# A nanobody against a MarR family regulator, swap by swap

The surface we are looking at is a patch of helices and connecting loops, where glutamines and positively charged side chains lie among isoleucines, leucines and prolines. It belongs to a DNA-binding MarR family transcriptional regulator from Sporomusaceae, and the binder covering it is a nanobody.

Here is the target: MSYITTAETLFHLIPLLDKKFIRPVAQHFKPQLTQIQFHVLTIARENKATMTELANEILLSKQQMTPIIDKLVTEGLVQREYDAIDRRIIRISITSAGLQLCEQAKVQTITVLRNKLECLSENDLISLDKVISEFSRIAHKLP

And here is the starting nanobody: EVQLVESGGGVVQPGGSLRLSCVASRIIIIRLDMAWYRQTPGNQRDWLATIDYYGDTTYADSVKGRFTVSRDNAKNTVYLQMNSLRPEDTALYYCRDLDGDYWGQGTLVTVSS

Predicted complex (target, then binder):
């Protein structure tokens, strides 16, 4: 077994996954949420991030992040909070409305994926499930 | 401050073509959802086209097949190519950053014989 052969197979798989799964899911949410807005909500759900932490995770400058956060605050999806210890630090936390939107987005994502899978035979679905499970197990070993 | 500046509007005969530009400053648009809208007097702004994070495009039924949105990342610019223009396309055309909710000032397109 050759590492190069496996790398070549993976190289071809990535654009296939993008075309079949990633892009159609993203299109389903337009225009309600942009991808950057969704990413901010996901981070804010997990922890109360500073503006610096958000900018680093999303790979935007703090200057560019500010209007995006302002819009999400205006829509009631996130809020700014002072840090409990150092009041000079501003943290972004998700609101209950923001959490609700995340749950709706998860449900809609699963629905889109289910609809795409419905064209598969039972045998193909069983095979795909086994492949996904094994791929996930192996991928967790990667750095 | 963030600015979106539209240009390329003007007067054109029916059936003609125009290319609008929207130049962004103080933001980098490469991964932003950007959109074009138009407005006639006394009406709300109508959505026309979006180019998203991935570069995928969507269009309103009224312009599908005639208008094309594109993005030039090196110039930090979004374009709207308008072909087969009709008198009903006469409007003020706006560029919008959907992530930060910024609007340009608009560029006027007049289609008349």
């Amino acid at each position: 077994m050759s590492y190069i052969t496996t790398a070549e197979t993976l190289f071809h798989l990535i654009p296939l996954l993008d075309k079949k799964f990633i892009r159609p899911v993203a299109q389903h949410f337009k225009p309600q949420l942009t991808q950057i807005q969704f990413h901010v909500l996901t981070i804010a759900r997990e922890n109360k991030a500073t503006m610096t932490e958000l900018a680093n995770e999303i790979l935007l400058s703090k200057q560019q992040m500010t209007p995006i956060i302002d819009k999400l605050v205006t829509e009631g999806l996130v809020q700014r909070e002072y840090d409990a210890i150092d009041r000079r630090i501003i943290r972004i936390s998700i609101t209950s409305a923001g959490l609700q939107l995340c749950e709706q987005a998860k449900v809609q994502t699963i629905t889109v994926l289910r609809n795409k899978l419905e064209c598969l035979s039972e045998n193909d679905l069983i095979s795909l499930d086994k492949v996904i499970s094994e791929f996930s197990r192996i991928a967790h070993k990667l750095p | 401050e963030v600015q979106l500046v539209e240009s390329g509007g003007g007067v054109v005969q029916p059936g003609g073509s125009l290319r609008l530009s929207c130049v962004a400053s103080r933001i980098i648009i490469i991964r932003l959802d950007m959109a074009w809208y138009r407005q006639t007097p006394g009406n709300q702004r109508d959505w026309l086209a979006t180019i998203d994070y991935y570069g995928d495009t969507t269009y309103a039924d009224s312009v599908k097949g005639r208008f094309t949105v594109s993005r030039d990342n090196a110039k930090n610019t979004v374009y709207l190519q308008m072909n087969s223009l009709r008198p009903e396309d006469t409007a003020l055309y706006y560029c919008r950053d959907l992530d930060g909710d910024y609007w340009g000032q608009g560029t006027l397109v007049t289609v008349s014989s």

All the structures and effects on binding that follow are computed, and none has been tested at the bench. Residues are numbered sequentially along each chain, without an antibody numbering scheme.

At the outset, the nanobody's CDR1 loop lies by target I58, L59 and Q64. CDR2 covers the stretch from target I22 to I36, and CDR3 reaches target T34, I36, P67, I68 and K71. A script picks the swaps, all in the binder, and each variant is built on the running best and compared with it.

## T58→N

We begin in CDR2 with T58→N, which is predicted to be tolerated, with binding about unchanged. The threonine only grazes target Q27, while the asparagine forms a hydrogen bond to it. Amides pair well, but a bond that competes with water may bring little net gain. We keep the starting design.

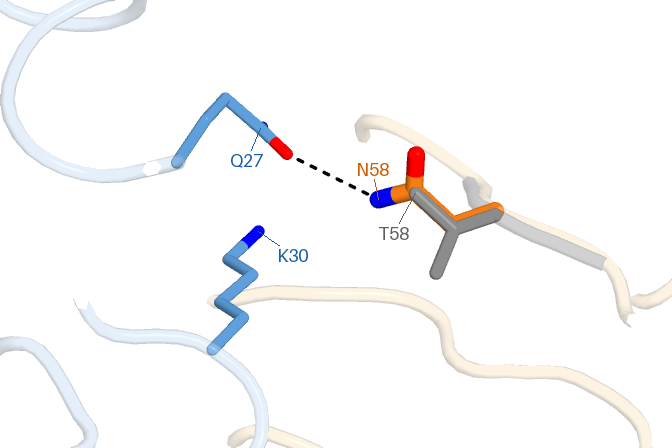
T58→N beside target Q27 and K30, with the old side chain gray, the new one orange and target residues blue. Only one of the repeated predictions is pictured each time, with dashes for its possible hydrogen bonds; some don't hold up in repeat predictions, and the text doesn't count them.

## I27→T + R31→M

With I27→T + R31→M, both in CDR1, computed binding goes down sharply. Binder I27 had rested against target Q64, and binder R31 had hydrogen-bonded to the backbone of target I58 and L59. Methionine cannot donate such bonds, and threonine offers less nonpolar surface than isoleucine. The variant cannot be placed reliably on the target, so we have no new contacts to read, and either swap could be responsible.

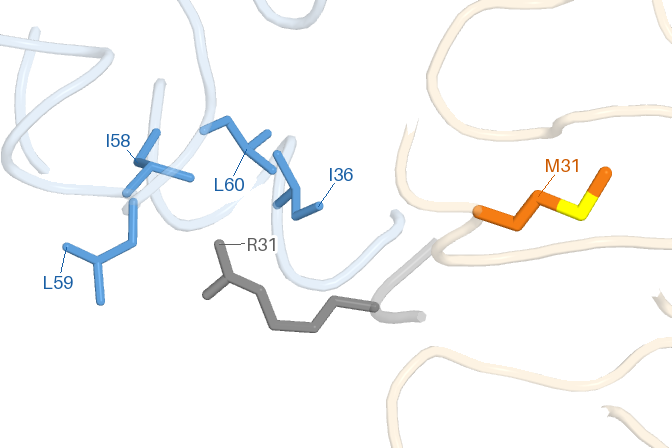
R31→M, laid onto the earlier design's pose, with target I36, I58, L59 and L60.

## G100→A

In CDR3, G100→A is predicted to improve binding. Glycine hardly reaches target P67 and I68, whereas alanine's methyl group settles against both. It probably fills a small gap on this nonpolar surface, and it may also stiffen the loop. This variant becomes the running best.

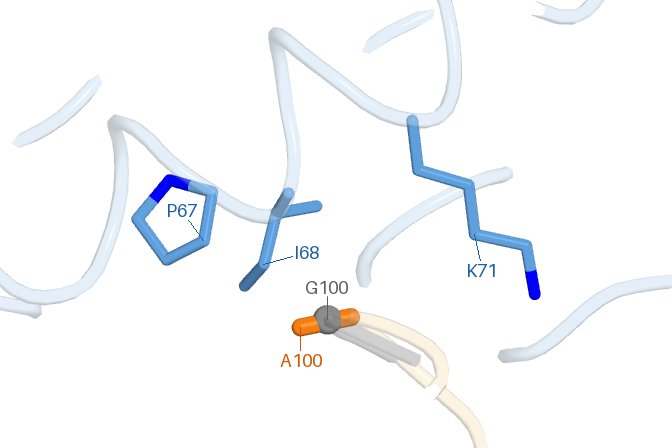
G100→A near target P67, I68 and K71.

## L32→F

Back in CDR1, L32→F is predicted to impair binding. The leucine makes only glancing contact with target I36 and Q64, and the phenylalanine lies against target I36 and L60. A ring beside nonpolar residues looks reasonable, so the contacts do not explain the loss. Perhaps the extra bulk strains the loop. The leucine stays.

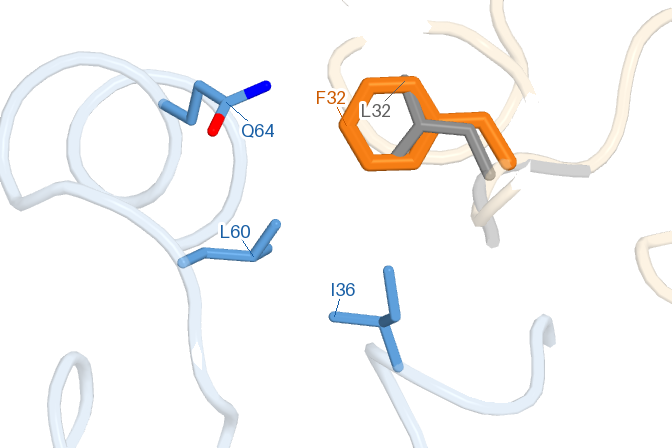
L32→F among target I36, L60 and Q64.

## L32→F + L98→S

The pair L32→F + L98→S is predicted to bind more weakly than the running best. The ring again meets target I36 and L60. In CDR3, serine keeps the hydrogen bonds that binder L98 made to target Q37 and K71, which makes sense because they come from the binder's backbone. Elsewhere, the salt bridge from binder D52 to target K30 disappears. Since L32→F is unfavorable by itself, we cannot pin the loss on the serine.

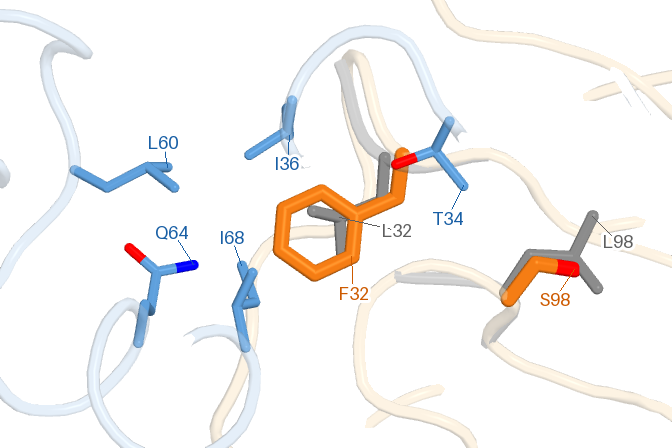
L32→F + L98→S with target T34, I36, L60, Q64 and I68.

## L32→F + T58→D

Under L32→F + T58→D, the modelled interface deteriorates badly. Both original side chains touched the target only lightly, binder L32 at target I36 and Q64 and binder T58 at target Q27, yet the variant has no dependable docking position. An added charge near binder D52 and D56 might compound the phenylalanine's cost, but we have not seen T58→D alone.

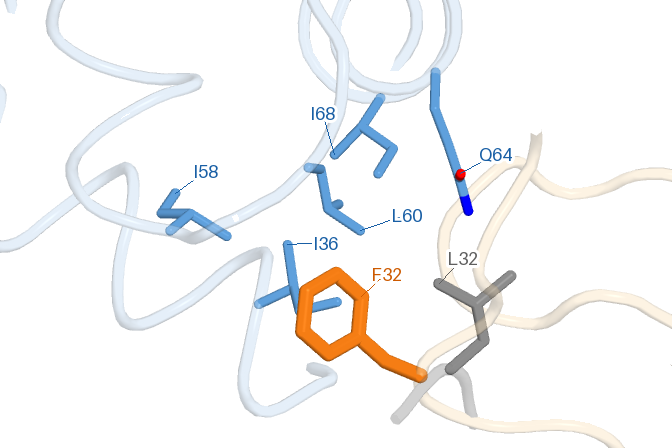
L32→F, laid onto the earlier design's pose, with target I36, I58, L60, Q64 and I68.

## Y54→K + D99→N

Y54→K + D99→N is predicted to be severely damaging. In CDR2, binder Y54 had covered target I22, R23, A26 and Q35. In CDR3, binder D99 had hydrogen-bonded to target T34, nestled against target I36 and I68, and bonded through its backbone to target Q37. Lysine would put a positive charge near target R23, and asparagine removes a charge that may strengthen the bond to the threonine. No trustworthy complex emerges, and we cannot separate the two effects.

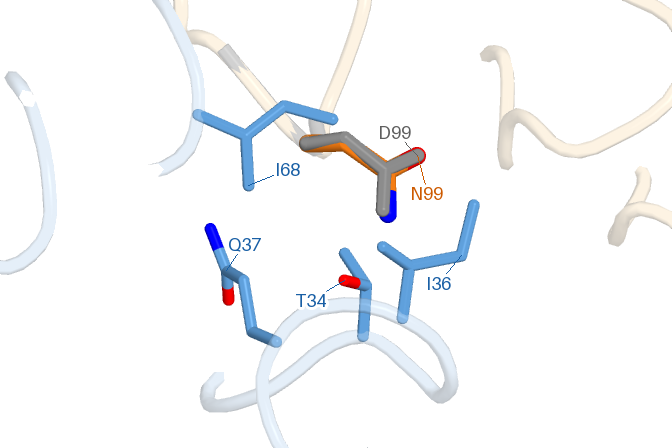
D99→N, laid onto the earlier design's pose, with target T34, I36, Q37 and I68.

## I30→E

With I30→E in CDR1, computed binding goes up. Neither side chain keeps a steady contact with the target, and the salt bridge from binder D52 to target K30 is actually lost, so the contacts offer no explanation. One possibility is that glutamate suits a water-facing spot in this isoleucine-rich loop. The running best now carries E30 and A100.

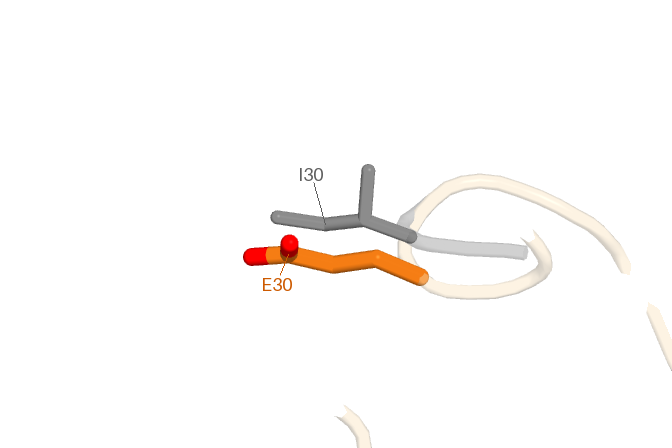
I30→E, with no target residue close enough to be drawn.

## D56→G

The CDR2 swap D56→G is predicted to bind more weakly. The aspartate forms a salt bridge with target R23 and leans on target Q27, while glycine merely brushes Q27. Its neighbors let go too: binder D52 of target K30, binder Y53 of target I36, and binder Y54 of target A26. Binder R31 gains contact with target L60, but the overall picture suggests that the aspartate helps seat CDR2. It stays.

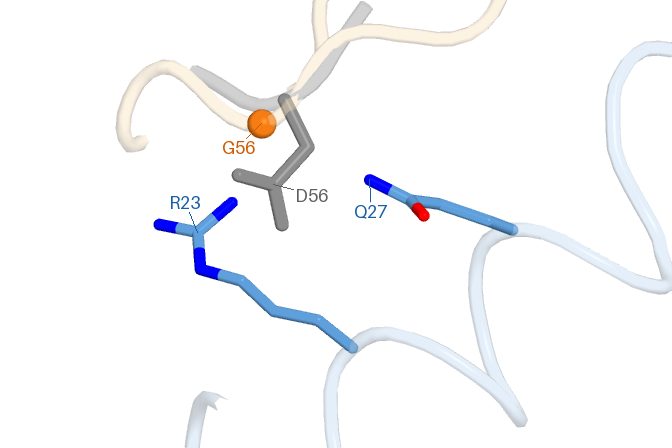
D56→G beside target R23 and Q27.

## Y54→E

Y54→E is predicted to impair binding greatly. In the running best, the tyrosine lies across target R23, A26 and Q35 and hydrogen-bonds to Q35. You might expect glutamate to pair with that arginine, but it makes no lasting contact at all. Binder Y53 also leaves target I36, and gains for binder R31 at target L60 and binder D52 at target K30 do not compensate. The site appears to favor a broad ring over a complementary charge.

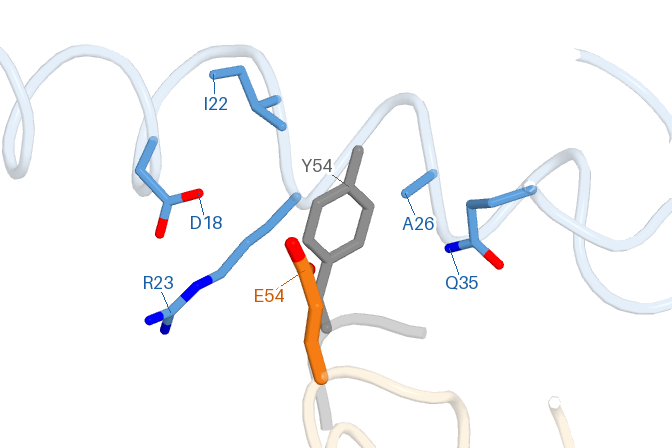
Y54→E with target D18, I22, R23, A26 and Q35.

## I27→A + Y54→L

For I27→A + Y54→L, computed binding goes down steeply. Alanine still touches target Q64. Leucine contacts target R23 and bonds to it through the backbone, but misses target A26 and Q35. Salt bridges appear from binder D52 to target K30 and from binder D101 to target K71, while binder Y53 loses target I36 and binder L98 loses its backbone bond to target K71. Losing the ring is a plausible cause, although the alanine may share the blame.

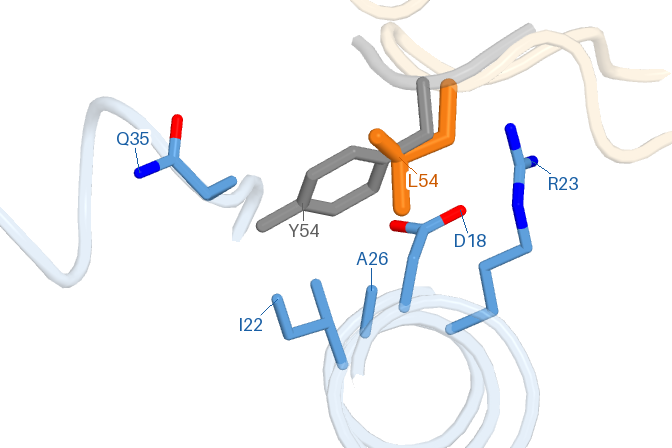
Y54→L with target D18, I22, R23, A26 and Q35.

## D56→S

D56→S is predicted to be very damaging. Serine only skims target R23 and Q27, and the aspartate's salt bridge is gone. Binder Y54 slips off target R23 and A26, and binder Y53 off target I36. Again the effect seems to spread along the loop, though the contacts do not tell us why serine fares worse than glycine.

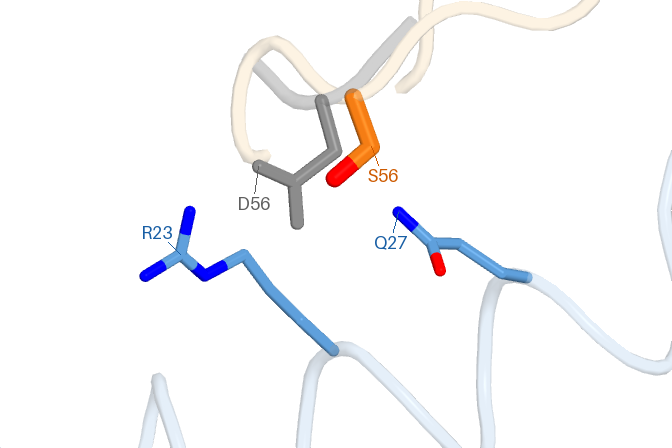
D56→S beside target R23 and Q27.

## R31→W

When we make R31→W in CDR1, the modelled interface deteriorates markedly. The arginine hydrogen-bonds to the backbone of target I58, whereas tryptophan makes only faint contact with target I36 and L60. A long, flexible donor can reach a backbone carbonyl that a rigid ring probably cannot. This single swap also makes R31→M a credible contributor to the earlier loss.

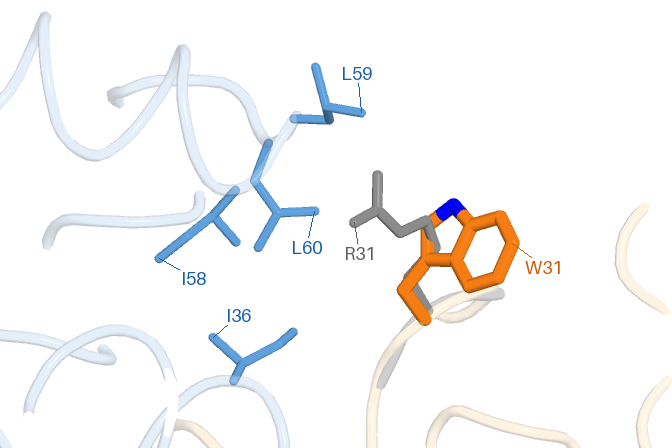
R31→W with target I36, I58, L59 and L60.

## Y53→G + D56→G

The double swap Y53→G + D56→G is predicted to be tolerated, roughly matching the running best. Binder position 53 gives up target Q35 and I36, position 56 loses its salt bridge to target R23, and binder Y54 comes away from target R23 and A26. Binder D52 trades its packing against target K30 for a salt bridge.

Remember that D56→G alone was unfavorable, so the second glycine seems to offset it, perhaps by letting the loop settle differently. The contacts leave this largely unexplained, but the bridge to target R23 is evidently dispensable in some settings. The running best is unchanged.

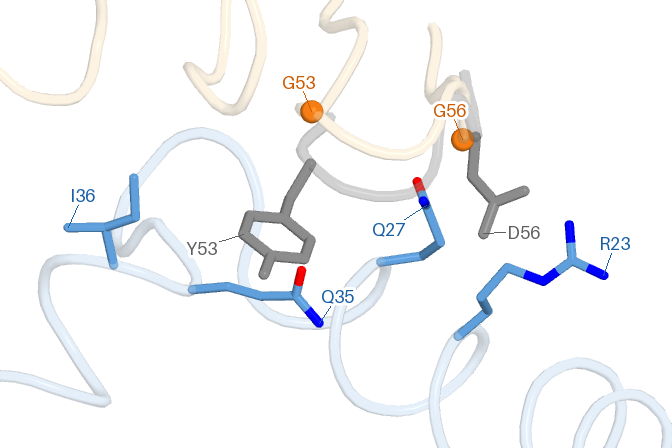
Y53→G + D56→G with target R23, Q27, Q35 and I36.

## D56→Y

D56→Y is predicted to impair binding. The tyrosine hydrogen-bonds to target D18 and spreads over target I22, R23 and A26. In exchange, the salt bridge goes, binder Y54 loses target R23, and binder D52 loses target K30. The new ring may be competing for the surface that Y54 already uses. We keep the aspartate.

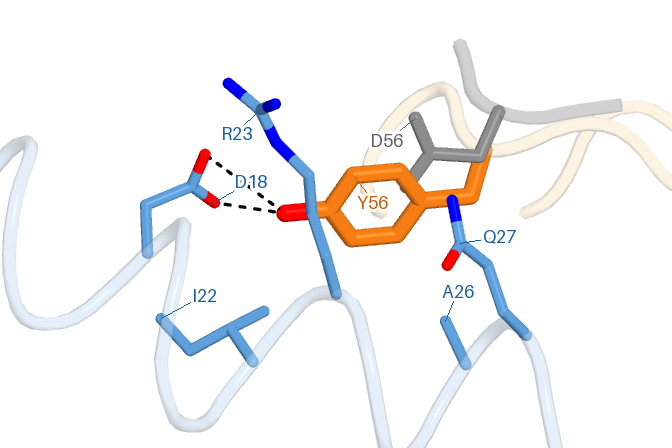
D56→Y with target D18, I22, R23, A26 and Q27.

## A100→Y

In CDR3, A100→Y is predicted to bind much more weakly. Tyrosine retains alanine's contacts with target P67 and I68, and it also reaches target Q64 and hydrogen-bonds to its backbone. But the backbone bonds from binder I28 to target Q64 and from binder L98 to target Q37 break, and binder Y53 leaves target I36. A space that suits a methyl group is probably too tight for a ring, which then displaces its neighbors.

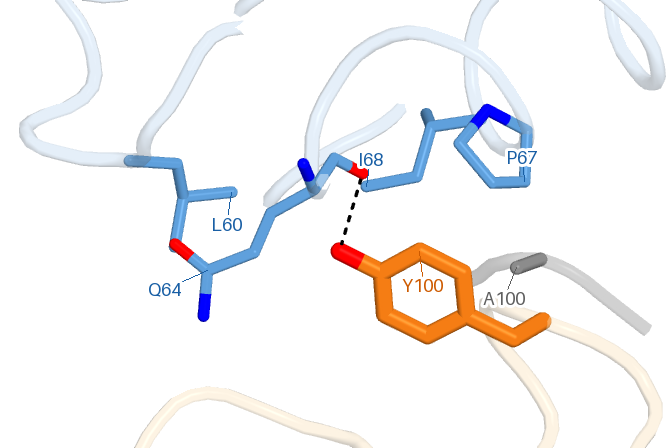
A100→Y with target L60, Q64, P67 and I68.

## I28→Q + D56→S

Combining I28→Q + D56→S is predicted to be strongly damaging. In CDR1, glutamine preserves the backbone bond to target Q64. Serine hydrogen-bonds to target Q27 but has no salt bridge to target R23. Binder R31 picks up target L60, while binder D52, Y53 and Y54 lose target K30, I36 and A26, respectively. D56→S alone gave a similarly large loss, so we learn little about the glutamine.

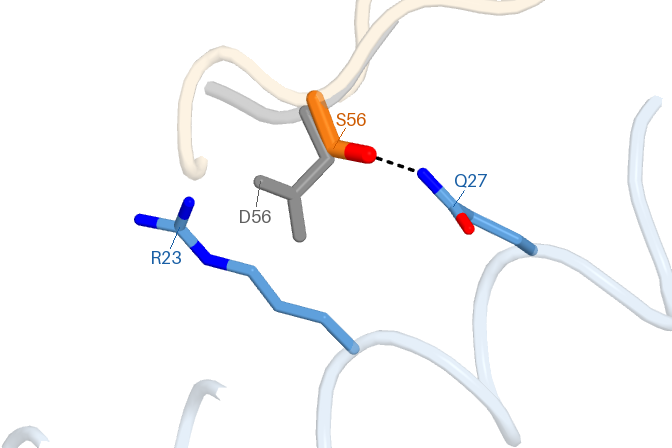
D56→S beside target R23 and Q27.

## T57→G + Y102→F

T57→G + Y102→F is predicted to be advantageous. In CDR2, glycine gives up threonine's marginal contact with target Q27. In CDR3, phenylalanine sits against target P67 just as tyrosine did. Binder T58 now meets target K30, and binder Y53 loses target I36. Glycine may let CDR2 adjust, or the less polar ring may suit the proline, but neither swap is tested alone. Both enter the running best.

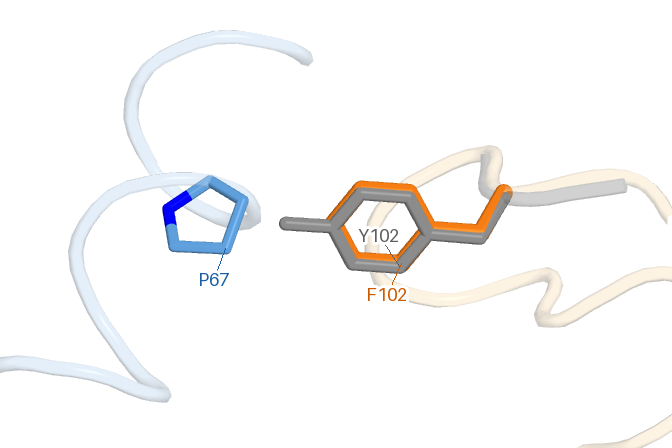
Y102→F beside target P67.

## I30→E + T57→G + G100→A + Y102→F

That brings us to the best design overall. It carries these four swaps, has a confidently modelled interface, and is predicted to bind far more tightly than the start.

Its sequence is: EVQLVESGGGVVQPGGSLRLSCVASRIIIERLDMAWYRQTPGNQRDWLATIDYYGDGTYADSVKGRFTVSRDNAKNTVYLQMNSLRPEDTALYYCRDLDADFWGQGTLVTVSS

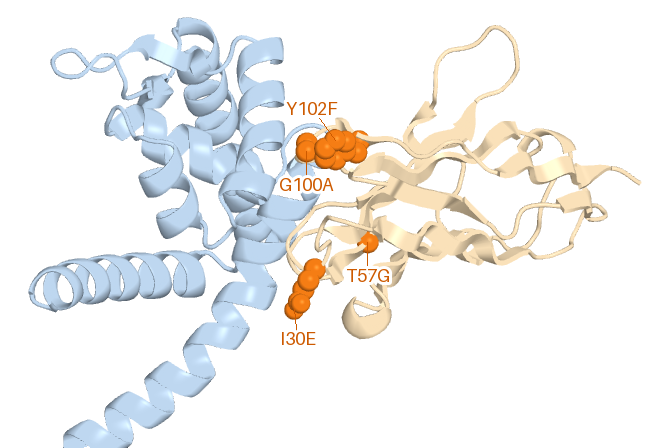
The whole final complex, with the target pale blue, the binder pale orange and the side chains that differ from the start as orange spheres.

So what does this target want? In CDR1, the predictions favor an arginine at binder position 31, donating a hydrogen bond to the backbone of target I58, with the backbone of binder I28 holding target Q64. They prefer leucine to phenylalanine at binder position 32, and glutamate to isoleucine at 30, away from the contact surface.

In CDR2, they favor tyrosine at binder position 54, across target R23, A26 and Q35. Aspartate at 56 pairs with target R23, and its removal is tolerated here only when binder Y53 also becomes glycine. Nearby, binder D33, T50, D52 and T58 gather around target K30.

In CDR3, binder D99 sits against target T34, I36 and I68, though it is never changed alone, and the backbone of binder L98 bonds to target Q37 and K71. The predictions favor a small nonpolar side chain at binder position 100, against target P67 and I68. Phenylalanine at 102 is favored in company with glycine at 57.

What the predictions discourage is a bulky ring at binder positions 31, 32, 56 or 100, removal of the ring at 54, and serine at 56. On this surface, a new contact is worth little if it unseats the ones already there.